# Reshaping a nanobody against a bacterial YdhG-like domain

The starting design is a nanobody (VHH) of 116 residues, modelled against a bacterial YdhG-like domain-containing protein.

Target sequence: MTELLATLDHPHKAGIERLRALILGLDRRITEAIKWNAPSFRLDDHFATFRLYPPKNIQLILHTGATAKSNTRAFAIDDPEGLLAWPASDRCVLTLASAEELASHEAAVLGIVRQWIAQL

Starting nanobody: QVQLQESGGGLVQAGGSLRLSCVASGRTDSIDVMVWFRQAPGKERKFVAAIEGGEPYYAESVKGRFTISRDNAKNTVHLQMNSLKPEDTAVYYCHSLDSDGRDQYWGKGTQVTVSS

Predicted starting complex, target first:
């Protein structure tokens, strides 16, 4: 994790590092690892993973893990600022244009991730 | 399943040029982003360039020297490398992503060696 972040050549690296810190701060049980060629966050299984390429913005994929699950569930997330796109009922993409946009929406972003974790 | 195959590597003198190609085959309709990475001996793989919907993105170390492009066929991506430096010596890997990063594929790589 630290080596990938230390050598990351991404215009939004500072925003990615800030969001990483915020996620880790949500719950002491959250751990991090490299999955899918990106920083990823785990409780029982992985639930949030950065999408680093193309390096145009800050994207975090909220999902249900690396291991296939036997039951599919629909997540219901309050997203009043419209930060999420939903390619599936159990998978969404949080997008921020920059570290400045993250700073402006920090509470909304954390609220989304808390709701996701609560429904895992 | 997607398979990626790089070609066009070789030995070149500093200041020279090479053109890399990456051909995708198999279930290529799901590919959203094509990316070039490179890995020097003993180092981590590093981002070089990406193309999404015709929009190119470059690492700072290669801006102005490298150009990524996609063929009309959409199954081939090129990396034109000009003004090559010894620091560009690496194995260059082609990498593909779908729109949410779930399906990812890697080529086997092609060696680029830039002599001083």
């Amino acid at each position: 994790m630290t080596e990938l972040l230390a050598t990351l050549d991404h215009p939004h690296k500072a925003g990615i590092e800030r969001l990483r810190a915020l996620i880790l701060g949500l719950d002491r049980r959250i751990t991090e690892a490299i999955k899918w060629n990106a920083p990823s966050f785990r409780l029982d299984d992985h639930f949030a993973t950065f999408r680093l390429y193309p390096p145009k913005n800050i994207q975090l994929i909220l999902h249900t893990g690396a291991t296939a699950k036997s039951n599919t569930r629909a997540f219901a997330i309050d997203d009043p600022e419209g930060l999420l796109a939903w390619p599936a009922s159990d998978r969404c993409v949080l997008t921020l244009a920059s570290a400045e946009e993250l700073a402006s929406h920090e509470a909304a972003v954390l609220g989304i991730v808390r709701q996701w974790i609560a429904q895992l | 399943q997607v398979q990626l195959q790089e070609s066009g590597g070789g030995l070149v003198q500093a200041g020279g040029s090479l053109r890399l190609s990456c051909v995708a085959s198999g279930r290529t309709d799901s590919i959203d982003v094509m990316v070039w990475f490179r890995q020097a001996p003993g180092k981590e793989r590093k981002f070089v360039a990406a193309i999404e919907g015709g929009e190119p993105y470059y690492a700072e170390s290669v801006k102005g020297r490298f150009t990524i492009s996609r063929d009309n066929a959409k199954n081939t991506v090129h990396l034109q490398m000009n003004s090559l430096k010894p620091e560009d010596t690496a194995v260059y890997y082609c990498h593909s992503l779908d729109s949410d990063g779930r399906d990812q594929y890697w080529g086997k790589g092609t060696q680029v060696t830039v002599s001083s």

Residues are numbered sequentially along each chain, without an antibody numbering scheme. All structures and binding outcomes here are computational estimates, and none has been measured.

The nanobody sits against a target loop containing Tyr53, Pro54, Pro55 and Lys56. Its framework residues Phe37 and Phe47 rest on Tyr53, while its Val33, Ala50, Glu52 and Tyr57 gather around Pro54. Its CDR3 loop reaches the target's Trp36, Arg51 and Arg91. Salt bridges join binder Asp32, Glu52 and Asp100 to target Arg51, Lys56 and Arg91, respectively.

Each trial mutates the working design, meaning the best so far, and is compared with it.

## Trial 1: Positions 32 and 95

Leucine in place of Asp32 in CDR1, with arginine in place of His95 in CDR3, is predicted to be deleterious. Arg95 gains a hydrogen bond to the backbone of target Trp36, but uncharged Leu32 gives up the salt bridge to target Arg51. Backbone hydrogen bonds from binder Glu60, Asp98 and Ser99 also disappear. These losses may outweigh the gain, and neither mutation is kept.

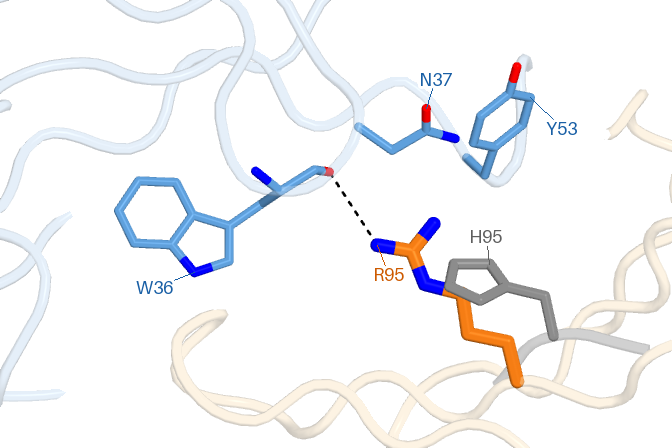
Arginine in place of His95 with target Trp36, Asn37 and Tyr53; close-ups show old side chains in gray, new ones in orange and target residues in blue. Here and below, any dashes link polar atoms that lie close in one sampled model; only those that persist from model to model count as bonds in the text.

## Trial 2: Positions 101 and 102

Alanine in place of Gly101 and leucine in place of Arg102, both in CDR3, are together predicted to be beneficial. Arg102 held its positive charge near target Arg91. Leucine removes that repulsion and nestles against the target's Trp36, Ile61, His63 and Arg91, a plausible source of the gain, although the mutations are not tested apart. Ala101 makes only glancing contact, and binder Asp98 loses its backbone hydrogen bond to target Arg51. Both mutations enter the working design.

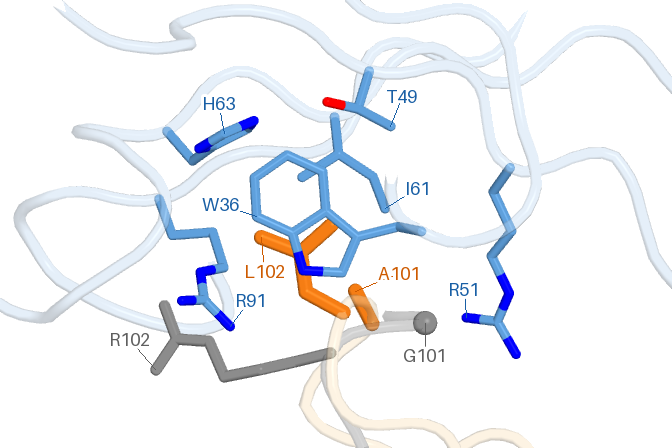
Leucine in place of Arg102 and alanine in place of Gly101, with target Trp36, Arg51, Ile61, His63 and Arg91.

## Trial 3: Position 50

Leucine in place of Ala50 in CDR2 is predicted to be severely damaging. Alanine's methyl group lies against target Pro54, whereas the leucine variant yields no reliable bound arrangement. There are no new contacts to inspect, but crowding is a reasonable inference. Alanine stays.

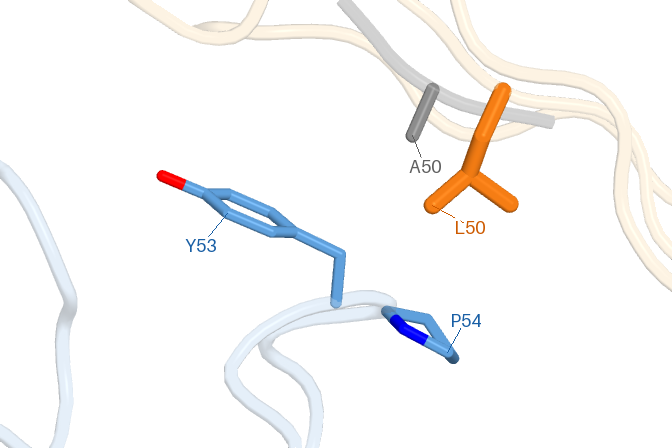
Leucine in place of Ala50, with target Tyr53 and Pro54.

## Trial 4: Positions 57 and 102

Tryptophan in place of Tyr57 in CDR2, combined with tyrosine in place of Leu102, is predicted to be deleterious. Trp57 covers the same target residues as before: Pro54, Pro55 and Lys56. Tyr102 adds hydrogen bonds to target His63 and the Gly65 backbone but leaves Ile61, and binder Trp106 parts from target Asn37. The polar gains may not repay the lost packing, and the pair is dropped.

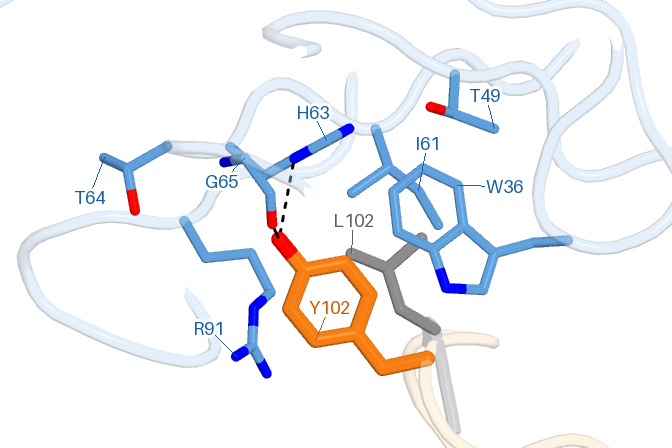
Tyrosine in place of Leu102, with target Trp36, Ile61, His63, Gly65 and Arg91.

## Trial 5: Positions 50 and 102

Pairing leucine in place of Ala50 with glutamate in place of Leu102 is predicted to be strongly deleterious. The complex cannot be modelled with confidence. Glutamate puts a charge where leucine met target Trp36 and Ile61, but Leu50 alone already gave a similar outcome, so glutamate's own effect is unknown. Neither is retained.

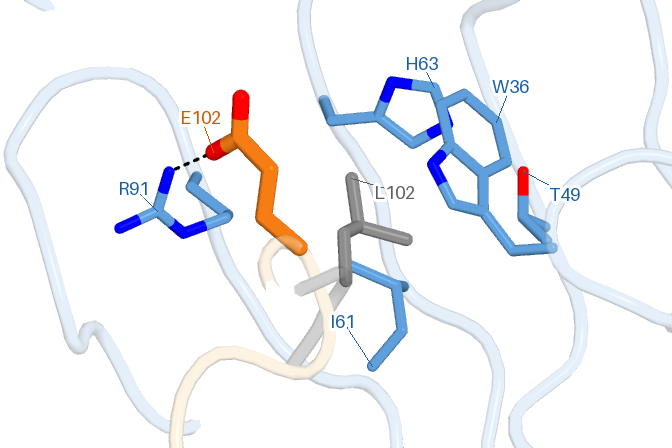
Glutamate in place of Leu102, with target Trp36, Ile61, His63 and Arg91.

## Trial 6: Positions 32 and 52

Phenylalanine in place of Asp32, together with tryptophan in place of Glu52 in CDR2, is predicted to be highly damaging. Phe32 lies against target Arg51 and Trp52 against target Pro54 and Lys56, but the salt bridges from both positions are gone. Lost charge pairing, added bulk or both could be responsible. The working design is unchanged.

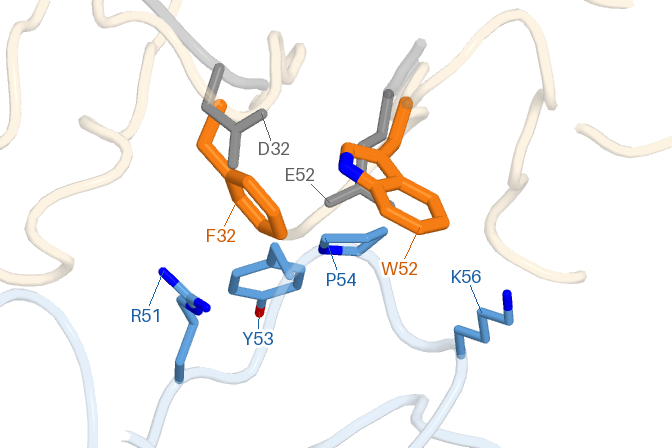
Tryptophan in place of Glu52 and phenylalanine in place of Asp32, with target Arg51, Pro54 and Lys56.

## Trial 7: Positions 52 and 99

Glutamine in place of Glu52, with lysine in place of Ser99 in CDR3, is predicted to be advantageous. Glutamine, similar in size but uncharged, stays against target Pro54 and gives up the salt bridge to Lys56. Ser99 had no lasting target contact by this stage, and Lys99 only grazes target Pro87. The contacts do not explain the gain, though they show that this salt bridge can be spared here. Both mutations are carried forward.

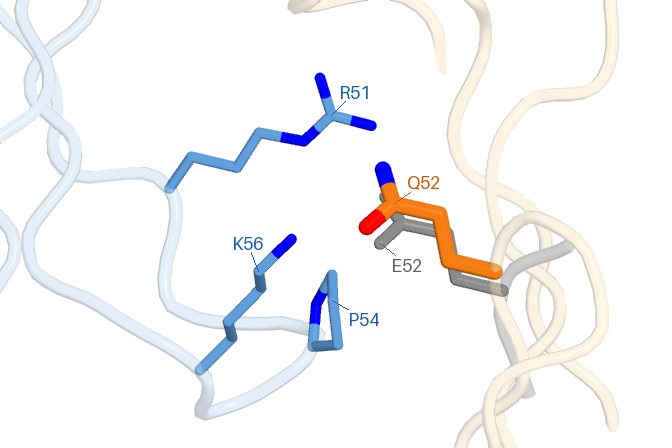
Glutamine in place of Glu52, with target Arg51, Pro54 and Lys56.

## Trial 8: Position 98

Valine in place of Asp98 in CDR3 is predicted to be beneficial. Aspartate only skimmed target Arg51, whereas Val98 forms a backbone hydrogen bond with it. Nearby, binder Asp100 trades its salt bridge with target Arg91 for packing against Pro87 and Val93. Binder Ala101 eases away from target Ile61, and Leu102 from Arg91.

Valine's branched side chain restricts backbone motion, so it may help by settling the loop into a different shape. It joins the working design.

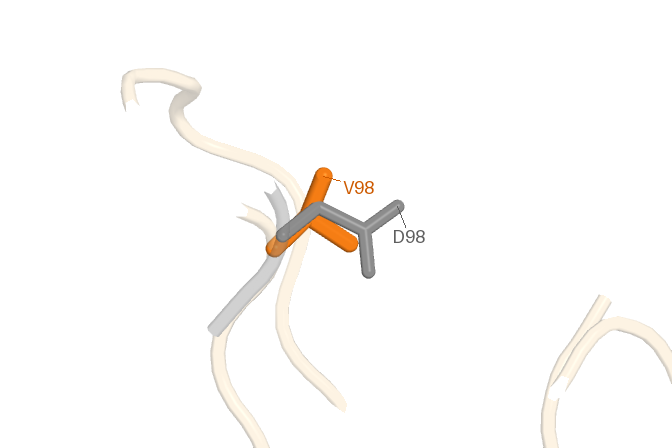
Valine in place of Asp98, with no target residue close enough to be drawn.

## Trial 9: Positions 97 and 102

Glycine in place of Leu97 and methionine in place of Leu102 are jointly predicted to be damaging. Leu97, in CDR3, leans on target Arg51 and Tyr53, and glycine has no side chain to fill that space. Met102 keeps the target's Trp36, Ile61 and His63 but loses Thr49, which leucine now reaches. Thinner packing at either site could explain the result, and both leucines remain.

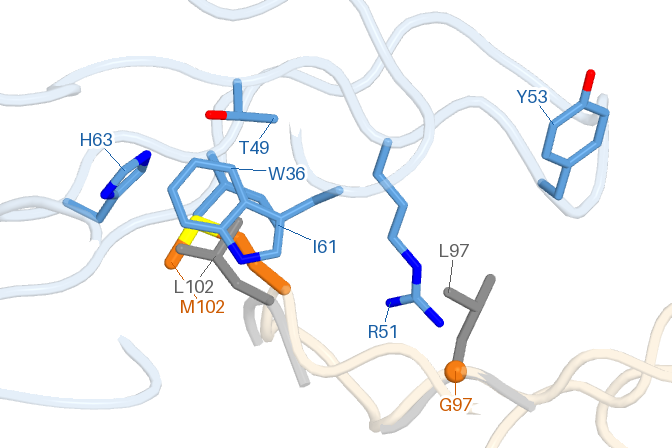
Methionine in place of Leu102 and glycine in place of Leu97, with target Trp36, Thr49, Arg51, Tyr53, Ile61 and His63.

## Trial 10: Positions 50 and 100

The combination of leucine in place of Ala50 and glutamate in place of Asp100 is predicted to be deleterious. Glu100 reproduces aspartate's contacts. Leu50 adds target Tyr53 to its Pro54 contact, and binder Gln52 gains a hydrogen bond to target Lys56. However, binder Val33 and Tyr57 lose Pro54, and Phe47 loses Pro55. The larger side chain seems to wedge the target loop away from its other partners. Both mutations are set aside.

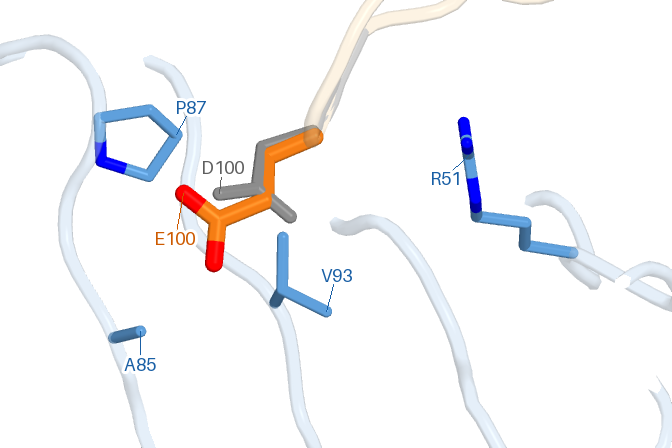
Glutamate in place of Asp100, with target Arg51, Pro87 and Val93.

## Trial 11: Position 101

Leucine in place of Ala101 is predicted to be damaging. In the working design, Ala101 makes a backbone hydrogen bond to target Arg51. Leucine loses it and merely brushes the target's Arg51, Ile61 and Arg91, although binder Leu102 regains contact with Arg91. A small side chain probably lets the backbone approach more closely, and alanine is kept.

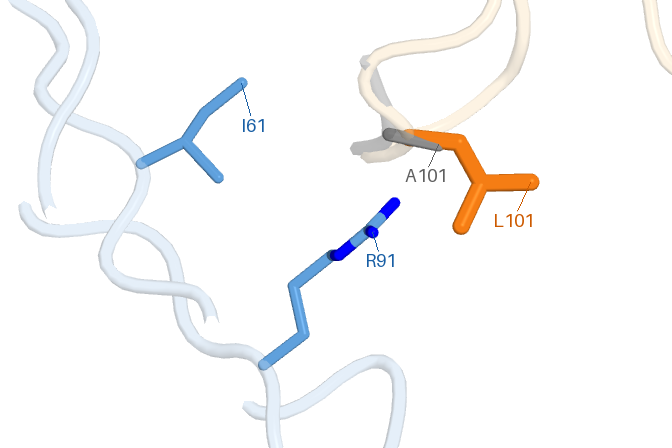
Leucine in place of Ala101, with target Ile61 and Arg91.

## Trial 12: Positions 97 and 102

Alanine in place of Leu97, alongside proline in place of Leu102, is predicted to be strongly deleterious. Ala97 loses target Tyr53 and scarcely reaches Arg51. Pro102 holds target Trp36 and His63 but releases Thr49 and Ile61. Binder Ala101 picks up target Arg91, apparently too little to make up for shrinking both hydrophobic side chains. The pair is discarded.

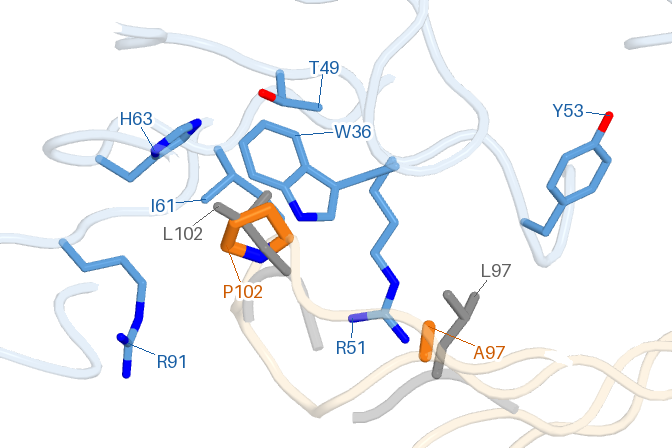
Proline in place of Leu102 and alanine in place of Leu97, with target Trp36, Thr49, Arg51, Tyr53, Ile61 and His63.

## Trial 13: Position 97

Phenylalanine in place of Leu97 is predicted to be deleterious. Both side chains lie against target Arg51 and Tyr53, so the contacts leave the decline unexplained. A flat, rigid ring may fit this space less well than branched leucine, which stays.

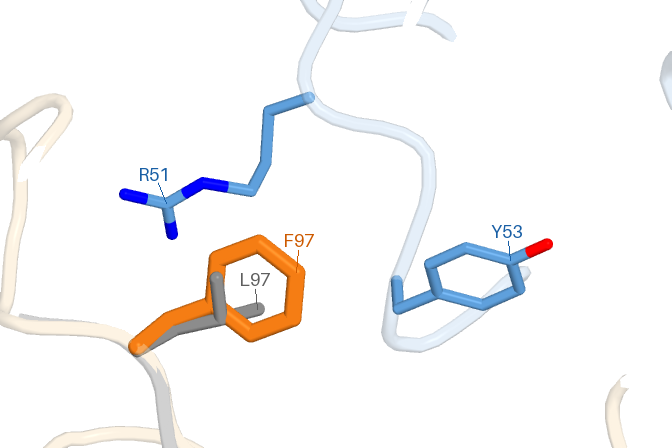
Phenylalanine in place of Leu97, with target Arg51 and Tyr53.

## Trial 14: Positions 57 and 104

Isoleucine in place of Tyr57, plus leucine in place of Gln104 in CDR3, is predicted to be damaging. Ile57 keeps target Pro55 and Lys56 but misses Pro54. Leu104 still touches target Trp36, yet its side chain cannot make glutamine's hydrogen bond to that residue's backbone. Binder Leu97 also slips off target Tyr53. A new salt bridge from binder Glu55 to target Lys56 does not appear to compensate, and neither mutation is adopted.

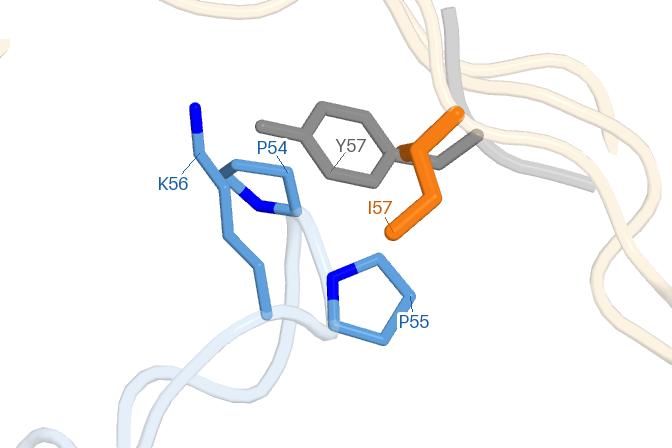
Isoleucine in place of Tyr57, with target Pro54, Pro55 and Lys56.

## Trial 15: Positions 59 and 102

Threonine in place of Ala59 in CDR2 and proline in place of Leu102 are together predicted to be deleterious. Threonine turns a faint contact with target Asp9 into a hydrogen bond, and Pro102 retains the target's Trp36, Thr49, Ile61 and His63. The contacts reveal no cause, though proline's constraint on the backbone is one possibility. The working design stands.

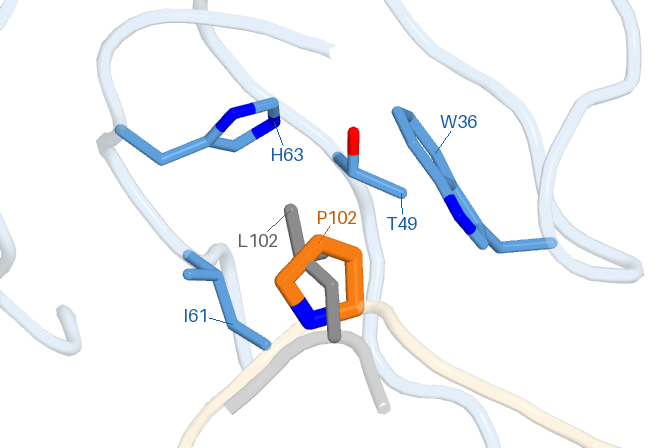
Proline in place of Leu102, with target Trp36, Thr49, Ile61 and His63.

## Trial 16: Position 100

Glutamate in place of Asp100 is predicted to be neutral. Both acids rest against target Pro87 and Val93 and make a backbone hydrogen bond with Arg91, so the extra methylene seems to matter little. This points to Leu50 as the liability in trial 10. Aspartate is retained.

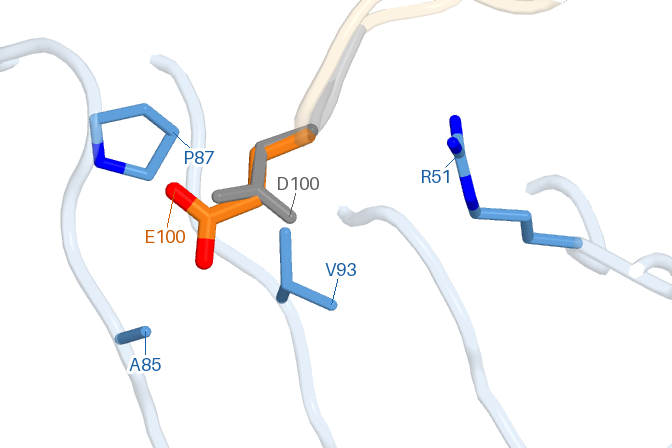
Glutamate in place of Asp100, with target Arg51, Ala85, Pro87 and Val93.

## The resulting design

The best design is the one reached in trial 8, carrying Gln52, Val98, Lys99, Ala101 and Leu102. It has a confidently modelled interface and is predicted to bind far better than the starting nanobody.

Final nanobody: QVQLQESGGGLVQAGGSLRLSCVASGRTDSIDVMVWFRQAPGKERKFVAAIQGGEPYYAESVKGRFTISRDNAKNTVHLQMNSLKPEDTAVYYCHSLVKDALDQYWGKGTQVTVSS

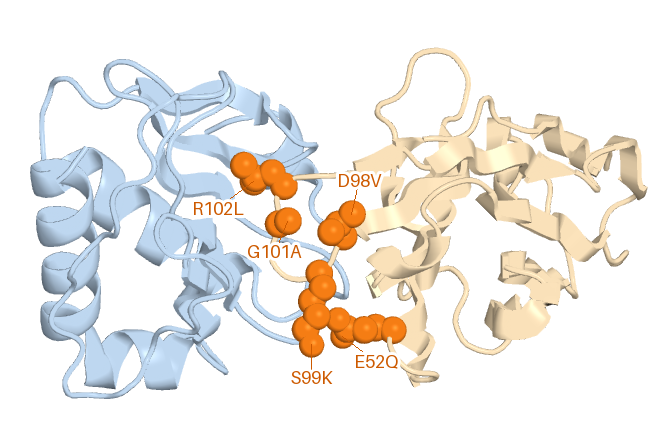
The whole final complex, with the target in pale blue, the binder in pale orange and side chains that differ from the start as orange spheres.

## What this target wants

Around the target's Tyr53, Pro54 and Pro55, the predictions favor a close fit: aromatic binder residues Phe37, Phe47 and Tyr57, with Val33 and a small Ala50. Uncharged glutamine serves at position 52, at least alongside Lys99.

In CDR3, they favor leucine at 97 against target Arg51 and Tyr53, and leucine at 102 against target Trp36, Thr49, Ile61 and His63. Valine at 98 and alanine at 101 suit a loop that meets target Arg51 through backbone hydrogen bonds, while position 100 accepts either acid. Binder Asp32, paired with target Arg51, and Gln104, bonded to the target Trp36 backbone, look worth keeping, although they were only replaced in combination with other mutations.

The predictions disfavor leucine at 50 or 101, phenylalanine at 97, and shrinking both CDR3 leucines together. They also caution against chasing a new hydrogen bond or salt bridge at the expense of existing packing.